The target is ATPase P from Desulfobacteraceae.

Target sequence: MTIENILFDYNGTLAVDGIPVAGVREKINTHAGKVNFHVITADTFGTVNKALSETACRVVTIPVEDQAKAKAAYLERLGPSVTLACGNGANDEITLKNAALGVAVMLEEGVNTRALMASDLVIRDILDLFAYLEKPGRVTACLRT

Starting minibinder sequence: QSEEKRQNLIIKSFLRTAIEEGKLKAKDFKEAAAFFRKYLGKDYGLSARRKALAEFLKIKAAQ

Here is the predicted structure of the unmutated complex.
């Protein structure tokens, strides 16, 4: 499995209470030369766009309505077979199921149970995602049947 | 604006990685970055960046 894209939700995935998890922006910048990072969000107040203004990622703004549909459509554009998706909300269920690897992220804001059940694995620290990029054997071991 | 700033960071990160991997000479960084900004347009994904690097290196080799 070769991952070219990582698709993030923002709230509850990269951020707690709207504030990016300490170190996550630096981790994105460290790996942006090898992987495309995408952050998909409604961002109705422009706070995500500002918070990530110095982060090597694409910020994809979507309407507040029909977010699950918009996220699924964006995943199809990226190519599900080469995309890892991260999320925590009900509107991430389809992307977590259809991506090559779906990672449910259970931060302090919690994770929706449908998103959890649709995912391939769960992490409690978003920074652990980047350890998987550095040590892909962890992901392989977790997925063994 | 923020999108243009992020695009420039993405390009620079890719080129720094290419230098670290020996695919691009450090002295060519600025010239390659300028080429990428013109070549990529709105499609600056990883596949498009790989194509831009290959094209840049062909041009350099012809000089």

Every structure and binding effect here is a computer prediction, not a measurement.

Problem 1. Each round alters the template, the best binder so far, which is initially the starting sequence. Is R6L+F14H+E21V harmful or helpful?

Solution. Harmful, by prediction. In the binder's first helix, R6 hydrogen-bonds to target N49 and rests against target T55, C57 and V59. Leucine cannot make those bonds and lies against target A56, C57 and R58 instead. Binder H14 gains a hydrogen bond to the backbone of target G33, while V21 loses a faint contact with target K34. Losing the arginine is a plausible cause, though this round does not isolate it.

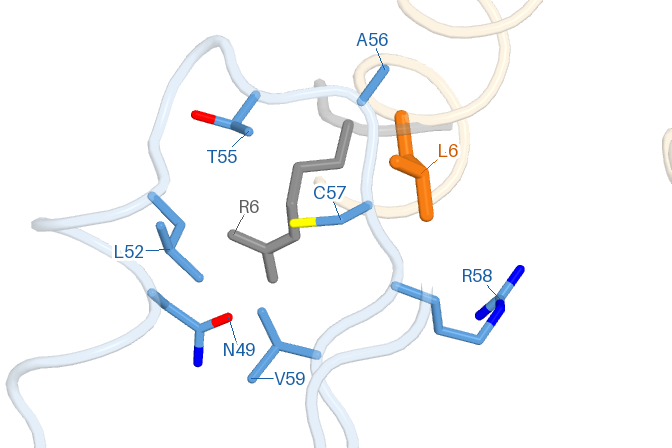
R6L near target N49, C57 and V59, with the old side chain gray, the new one orange and target residues blue. In every panel, a dashed line is a polar contact in that particular model; the text goes by what most predictions agree on, which may be fewer bonds.

Problem 2. Does I10P reduce how well the binder holds onto the target?

Solution. Yes, the predicted hold is greatly reduced. Binder I10 sits against target A56 and C57, and with proline there, no reliable binding position emerges. Proline lacks the backbone NH needed for helical hydrogen bonding, so it probably distorts the first helix.

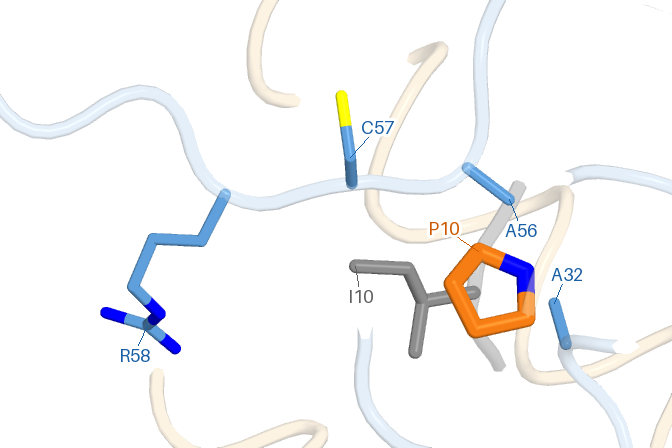
I10P beside target A32, A56, C57 and R58.

Problem 3. Does the K5R+Y44W variant weaken or strengthen the association with the target?

Solution. It strengthens the modelled association and becomes the template. Binder R5 keeps lysine's salt bridge to target E54, and W44, in a binder loop, leans on target R58 as tyrosine does. Arginine adds close packing against target E54, and tryptophan offers a broader aromatic face to a positively charged neighbor. Either could account for the gain.

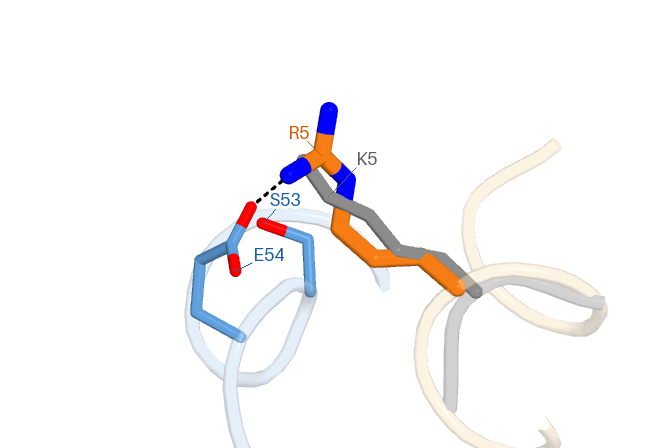
K5R beside target S53 and E54.

Problem 4. Is S2L harmful or helpful?

Solution. Harmful, the prediction suggests. At the start of the first helix, binder S2 touches target S53. Leucine keeps that contact and also reaches target N49, so the contacts do not explain the decline. Touching more of the target is no guarantee of a better design.

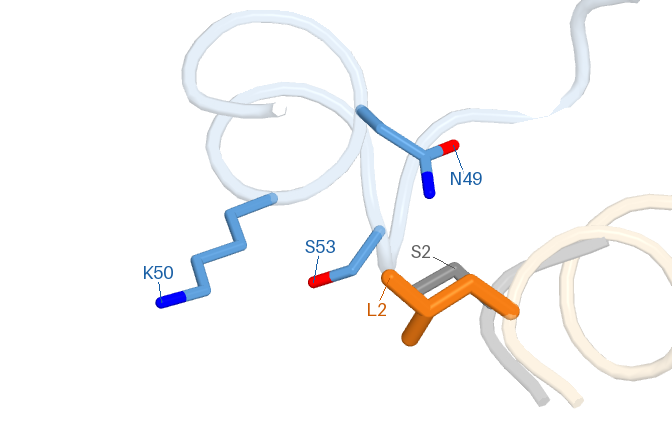
S2L near target N49, K50 and S53.

Problem 5. Does R6A+S13L+R49L loosen the binder's hold?

Solution. Yes, the computed hold is far looser, with no dependable docking arrangement. In the template, R6 hydrogen-bonds to target N49 and the backbone of target L52, S13 touches target A32, and R49, in the third helix, hydrogen-bonds to target N36. Nonpolar side chains cannot supply those bonds, but the blame cannot be divided among the three substitutions.

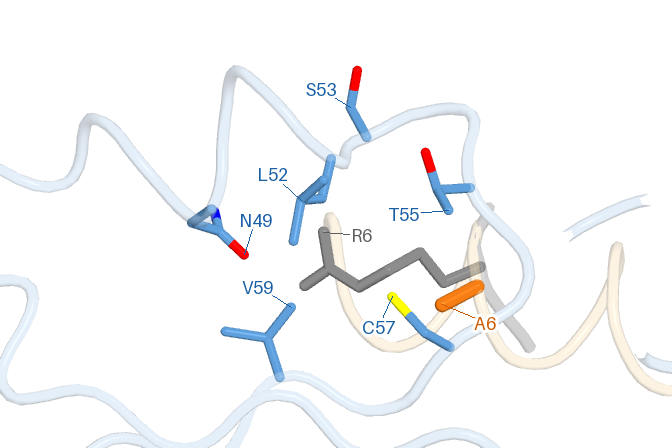
R6A laid onto the template's pose, near target N49, L52 and V59.

Problem 6. Does L9Y+L46V+R50A weaken or strengthen the association?

Solution. It is predicted to weaken it. Binder L9 nestles against target E54, T55 and A56, whereas tyrosine misses T55. In the third helix, L46V trades contact with target E4 for target V35 and N36, including a backbone hydrogen bond, and R50A removes the salt bridge to target E4. A poorer fit at position 9 or the missing charge pair could outweigh the new contacts.

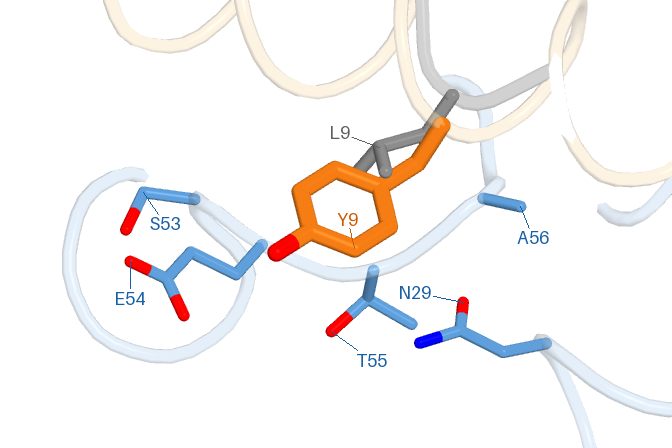
L9Y beside target E54, T55 and A56.

Problem 7. Is I10L+K42L harmful or helpful?

Solution. Very harmful, as modelled. Binder I10 contacts target A56 and C57, and loop residue K42 only grazes target R58, yet the variant cannot be placed with confidence. Leucine's different branching may fit poorly at position 10, although the loop substitution could also be responsible.

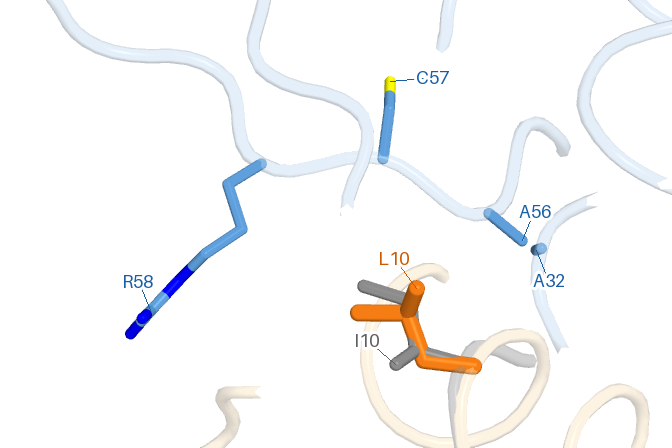
I10L near target A32, A56, C57 and R58.

Problem 8. Does R50Y reduce the binder's grip on the target?

Solution. Yes, the predicted grip is reduced. Binder R50 forms a salt bridge with target E4, while tyrosine finds no lasting partner. This acidic spot appears to suit a long, positive side chain better than a neutral ring.

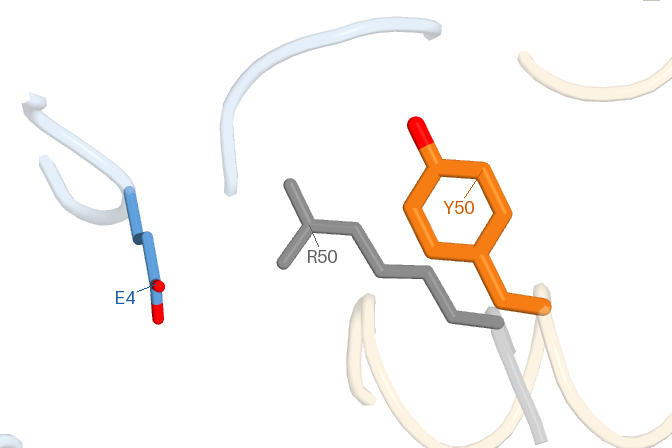
R50Y with target E4.

Problem 9. Does the R5L+L46P+R50M variant weaken or strengthen the association?

Solution. It sharply weakens the computed association, leaving no trustworthy model of the complex. R5L and R50M remove the charges that pair with target E54 and E4, respectively. L46P replaces a leucine that touches target E4 and may disturb the binder's third helix. Any of these could contribute.

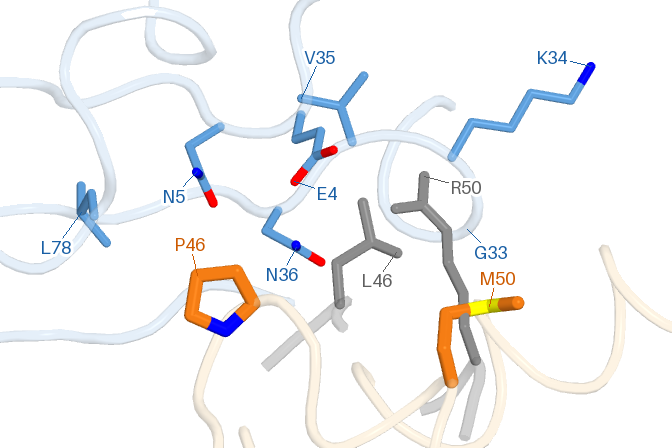
L46P+R50M near target E4, K34, V35 and N36.

Problem 10. Is R6I+S13N+E20K harmful or helpful?

Solution. Severely harmful, by prediction, and the binder sits differently. Binder I6 touches target A56 and C57 without arginine's hydrogen bonds. S13N exchanges contact with target A32 for hydrogen bonds to target N29 and the backbone of target E54. Binder position 20 has no stable contact before or after. The shift suggests that R6 helps locate the helix, though N13 might also draw it elsewhere.

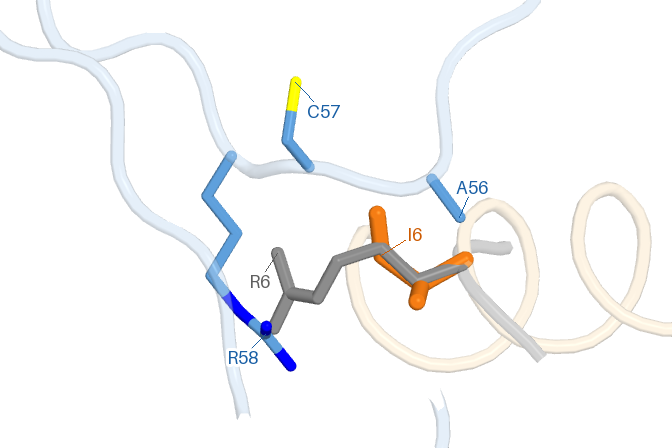
R6I near target A56, C57 and R58, with the old binder laid onto the new pose.

Problem 11. Does R6L+F14S reduce how well the binder holds on?

Solution. Yes, the expected hold falls steeply. Binder L6 again lies against target A56, C57 and R58, giving up the hydrogen bonds to target N49 and L52. Binder position 14 merely brushes target G33 with either side chain. Binder S2 and I10 also lose their packing, suggesting a less well seated helix despite new polar contacts from binder E3 and S13.

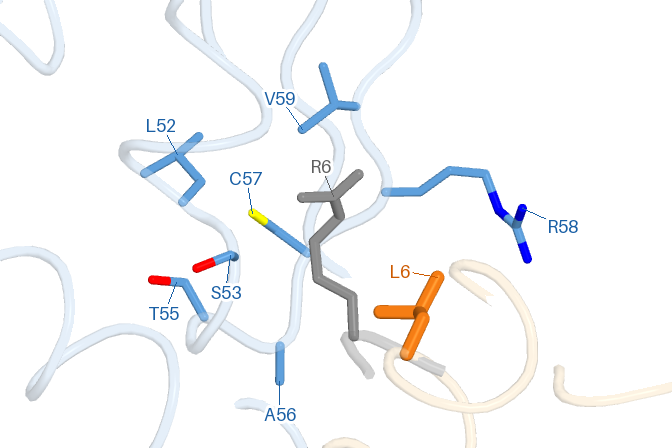
R6L near target L52, A56, C57 and R58.

Problem 12. Does R6L+E21A weaken or strengthen the association?

Solution. It greatly weakens the predicted association, and the binder's placement becomes uncertain. Binder E21 only skims target K34, whereas R6 provides both hydrogen bonds and packing. R6L has now fared badly with different companions, making it the likelier cause.

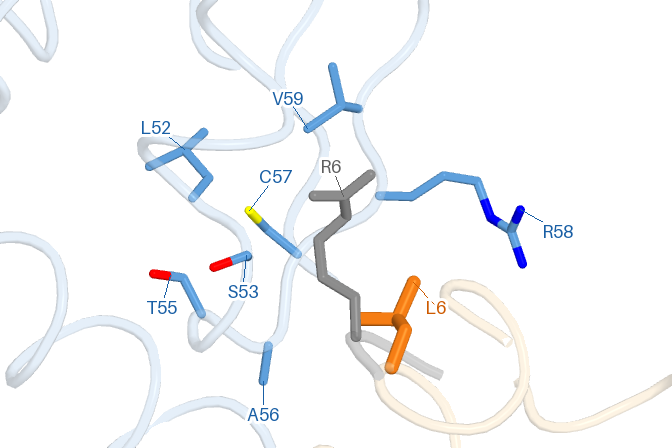
R6L beside target L52, T55, C57 and V59.

Problem 13. Is L9N+I10L harmful or helpful?

Solution. Very harmful, according to the calculation, which finds no reliable bound arrangement. Binder L9 and I10 together cover the target loop from E54 to C57. Asparagine makes this hydrophobic patch more polar and is less favorable in a helix. I10L also features in round 7's large decline, but neither round tests it alone.

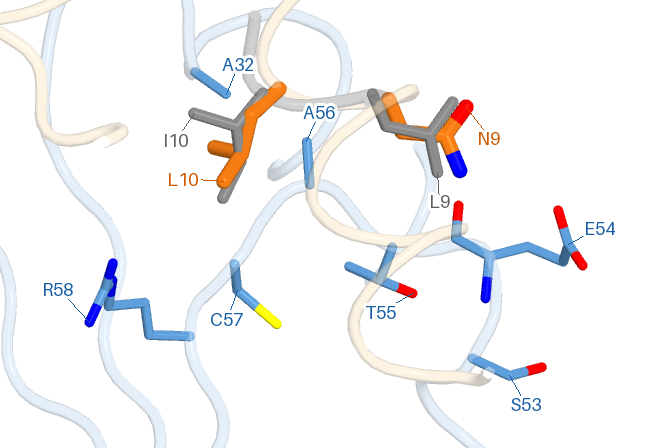
L9N+I10L beside target E54, T55, A56 and C57.

Problem 14. Does R6S loosen the binder's grip?

Solution. Yes, the modelled grip is far looser, with no convincing placement on the target. This round isolates binder position 6. Serine can form hydrogen bonds, but is probably too short to reach target N49 and L52 or to lie along target V59 as arginine does. Polarity alone seems insufficient.

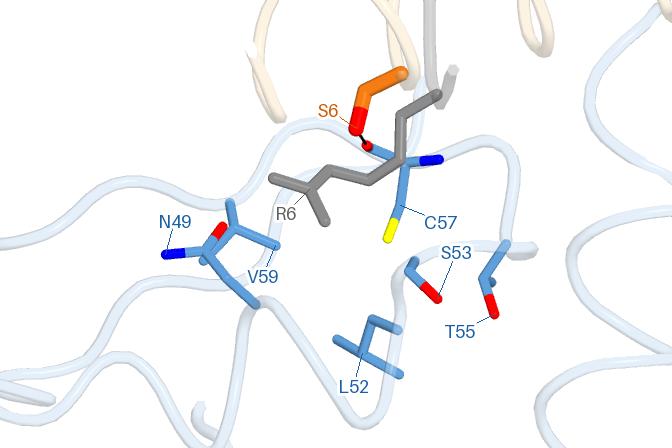
R6S near target N49, L52 and V59.

Problem 15. Does the I10A variant weaken or strengthen the association?

Solution. It strengthens the predicted association, and I10A joins K5R+Y44W in the template. Isoleucine presses on target A56 and C57, while alanine only grazes target A32 and A56. Elsewhere, binder S13 gains hydrogen bonds to the backbone of target N29 and G33, and the backbone of binder K42 bonds to target R58. The smaller side chain may let the binder settle closer, outweighing the lost contacts of binder T17 with target G33 and binder R50 with target E4. Alanine also favors helices, unlike proline.

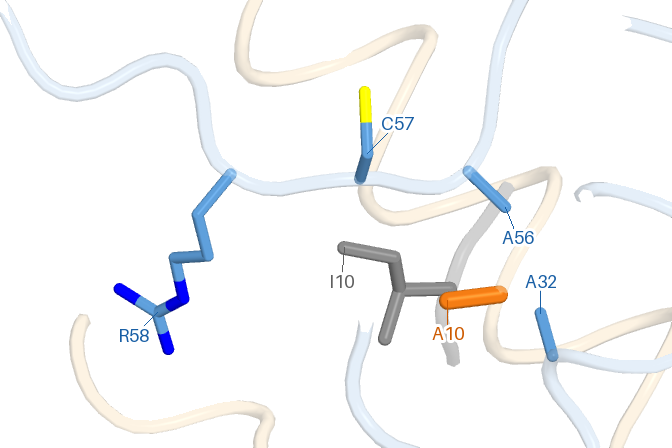
I10A beside target A32, A56 and C57.

Problem 16. Is K30D harmful or helpful?

Solution. Neither, apparently: the prediction is about the same, so the template keeps K30. This position in the binder's second helix makes no persistent target contact with either residue, which probably explains why reversing its charge matters so little.

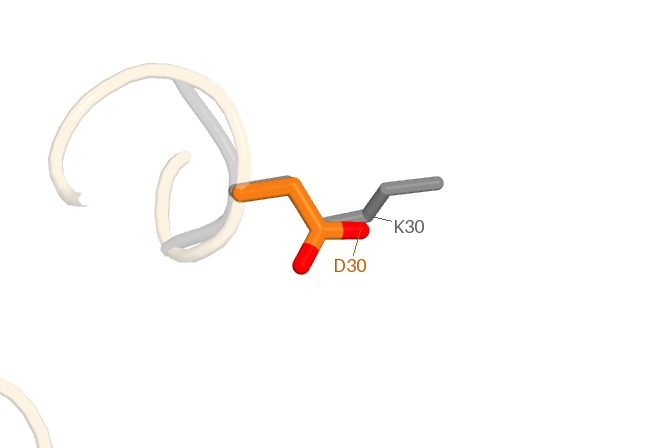
K30D, with no target residue close enough to be drawn.

Problem 17. Does E21F reduce the binder's hold on the target?

Solution. Yes, the computed hold is reduced. Binder E21 lightly touches target K34, and phenylalanine loses even that. A loose attraction between opposite charges may be useful here, but so faint a contact explains little with certainty.

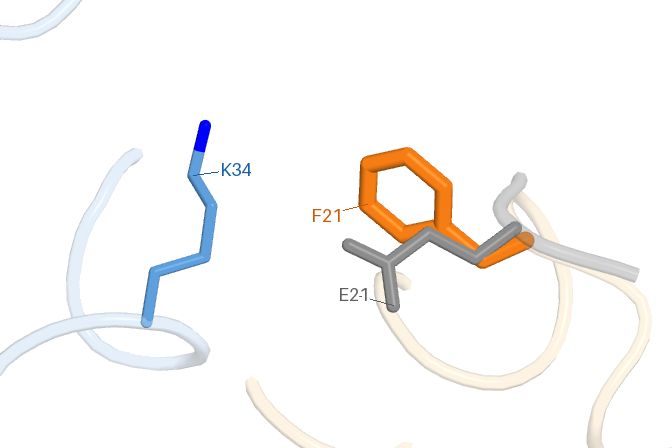
E21F with target K34.

Problem 18. Does the R6F variant weaken or strengthen the association?

Solution. It drastically weakens the modelled association, and no binding position is well supported. Phenylalanine supplies bulk, but cannot reproduce the hydrogen bonds from binder R6 to target N49 and L52. Together with R6S, this suggests that the site needs both reach and a hydrogen-bonding tip.

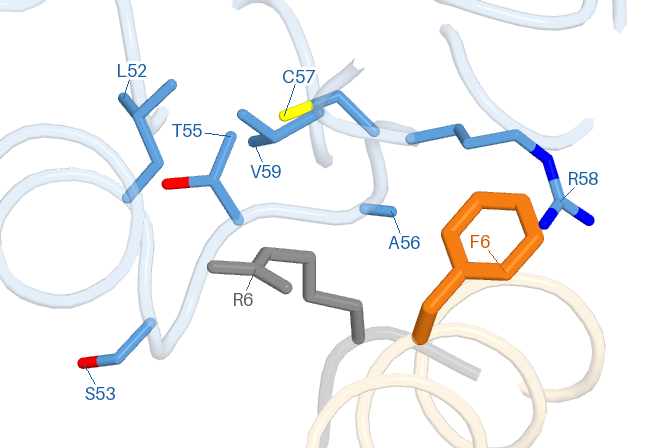
R6F near target L52, T55, C57 and V59.

Problem 19. Is S2I+S13A+A34K harmful or helpful?

Solution. Helpful, by prediction, and all three substitutions enter the template. Binder I2 touches target S53 as serine does. Binder A13 stays against target A32 but gives up serine's hydrogen bonds to the target backbone. Binder position 34, in the second helix, has no stable target contact either way. Binder R50 regains its salt bridge to target E4, while R6 loses packing on target T55 and C57. Alanine may steady the first helix, but no single substitution can be credited.

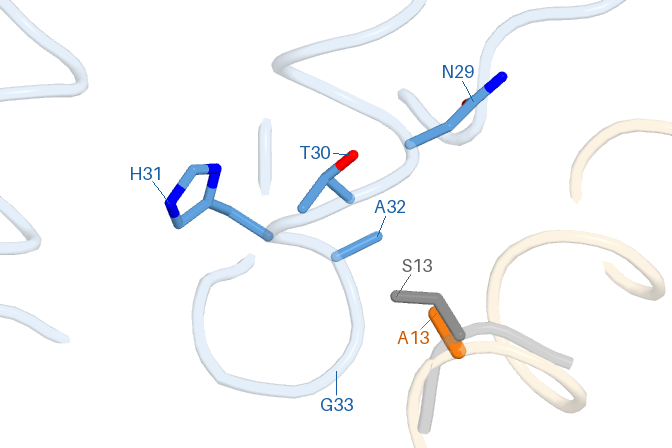
S13A near target N29, A32 and G33.

The best design overall carries S2I+K5R+I10A+S13A+A34K+Y44W. It is predicted to be far better than the start, with a confidently modelled interface.

Final sequence: QIEERRQNLAIKAFLRTAIEEGKLKAKDFKEAAKFFRKYLGKDWGLSARRKALAEFLKIKAAQ

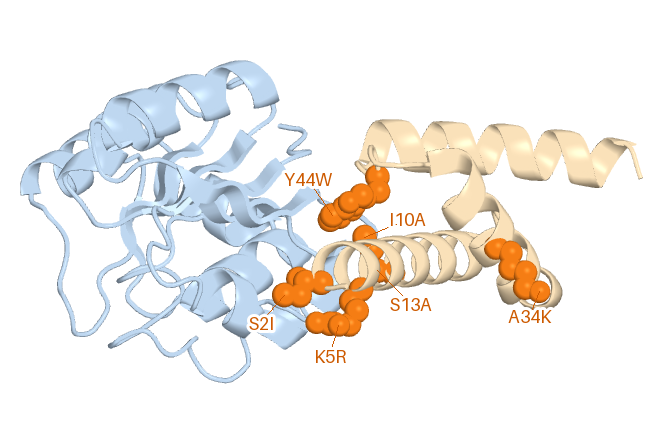
The final complex, with the target pale blue, the binder pale orange and side chains that differ from the start as orange spheres.

Above all, the predictions favor arginine at binder position 6, reaching target N49 and L52 with hydrogen bonds while resting on target V59. Every variant replacing it fares worse. Around it they favor complementary charges: binder R5 opposite target E54, R50 opposite target E4, and perhaps E21 near target K34. Binder E3 also pairs with target R58, though it is never varied.

The favored design packs binder L9 against target E54, T55 and A56, and W44 against target C57 and R58, while binder L46 and R49 engage target N36. These positions are varied only in combinations, so their individual preferences are less certain. Small, helix-friendly alanine is favored at binder position 10 and accommodated at 13.

The predictions argue against proline in the contacting helices, against stripping the charge from the interface arginines, and against assuming that more hydrophobic bulk helps: leucine at binder position 2 adds contact yet fares worse, while alanine at position 10 touches less and fares better.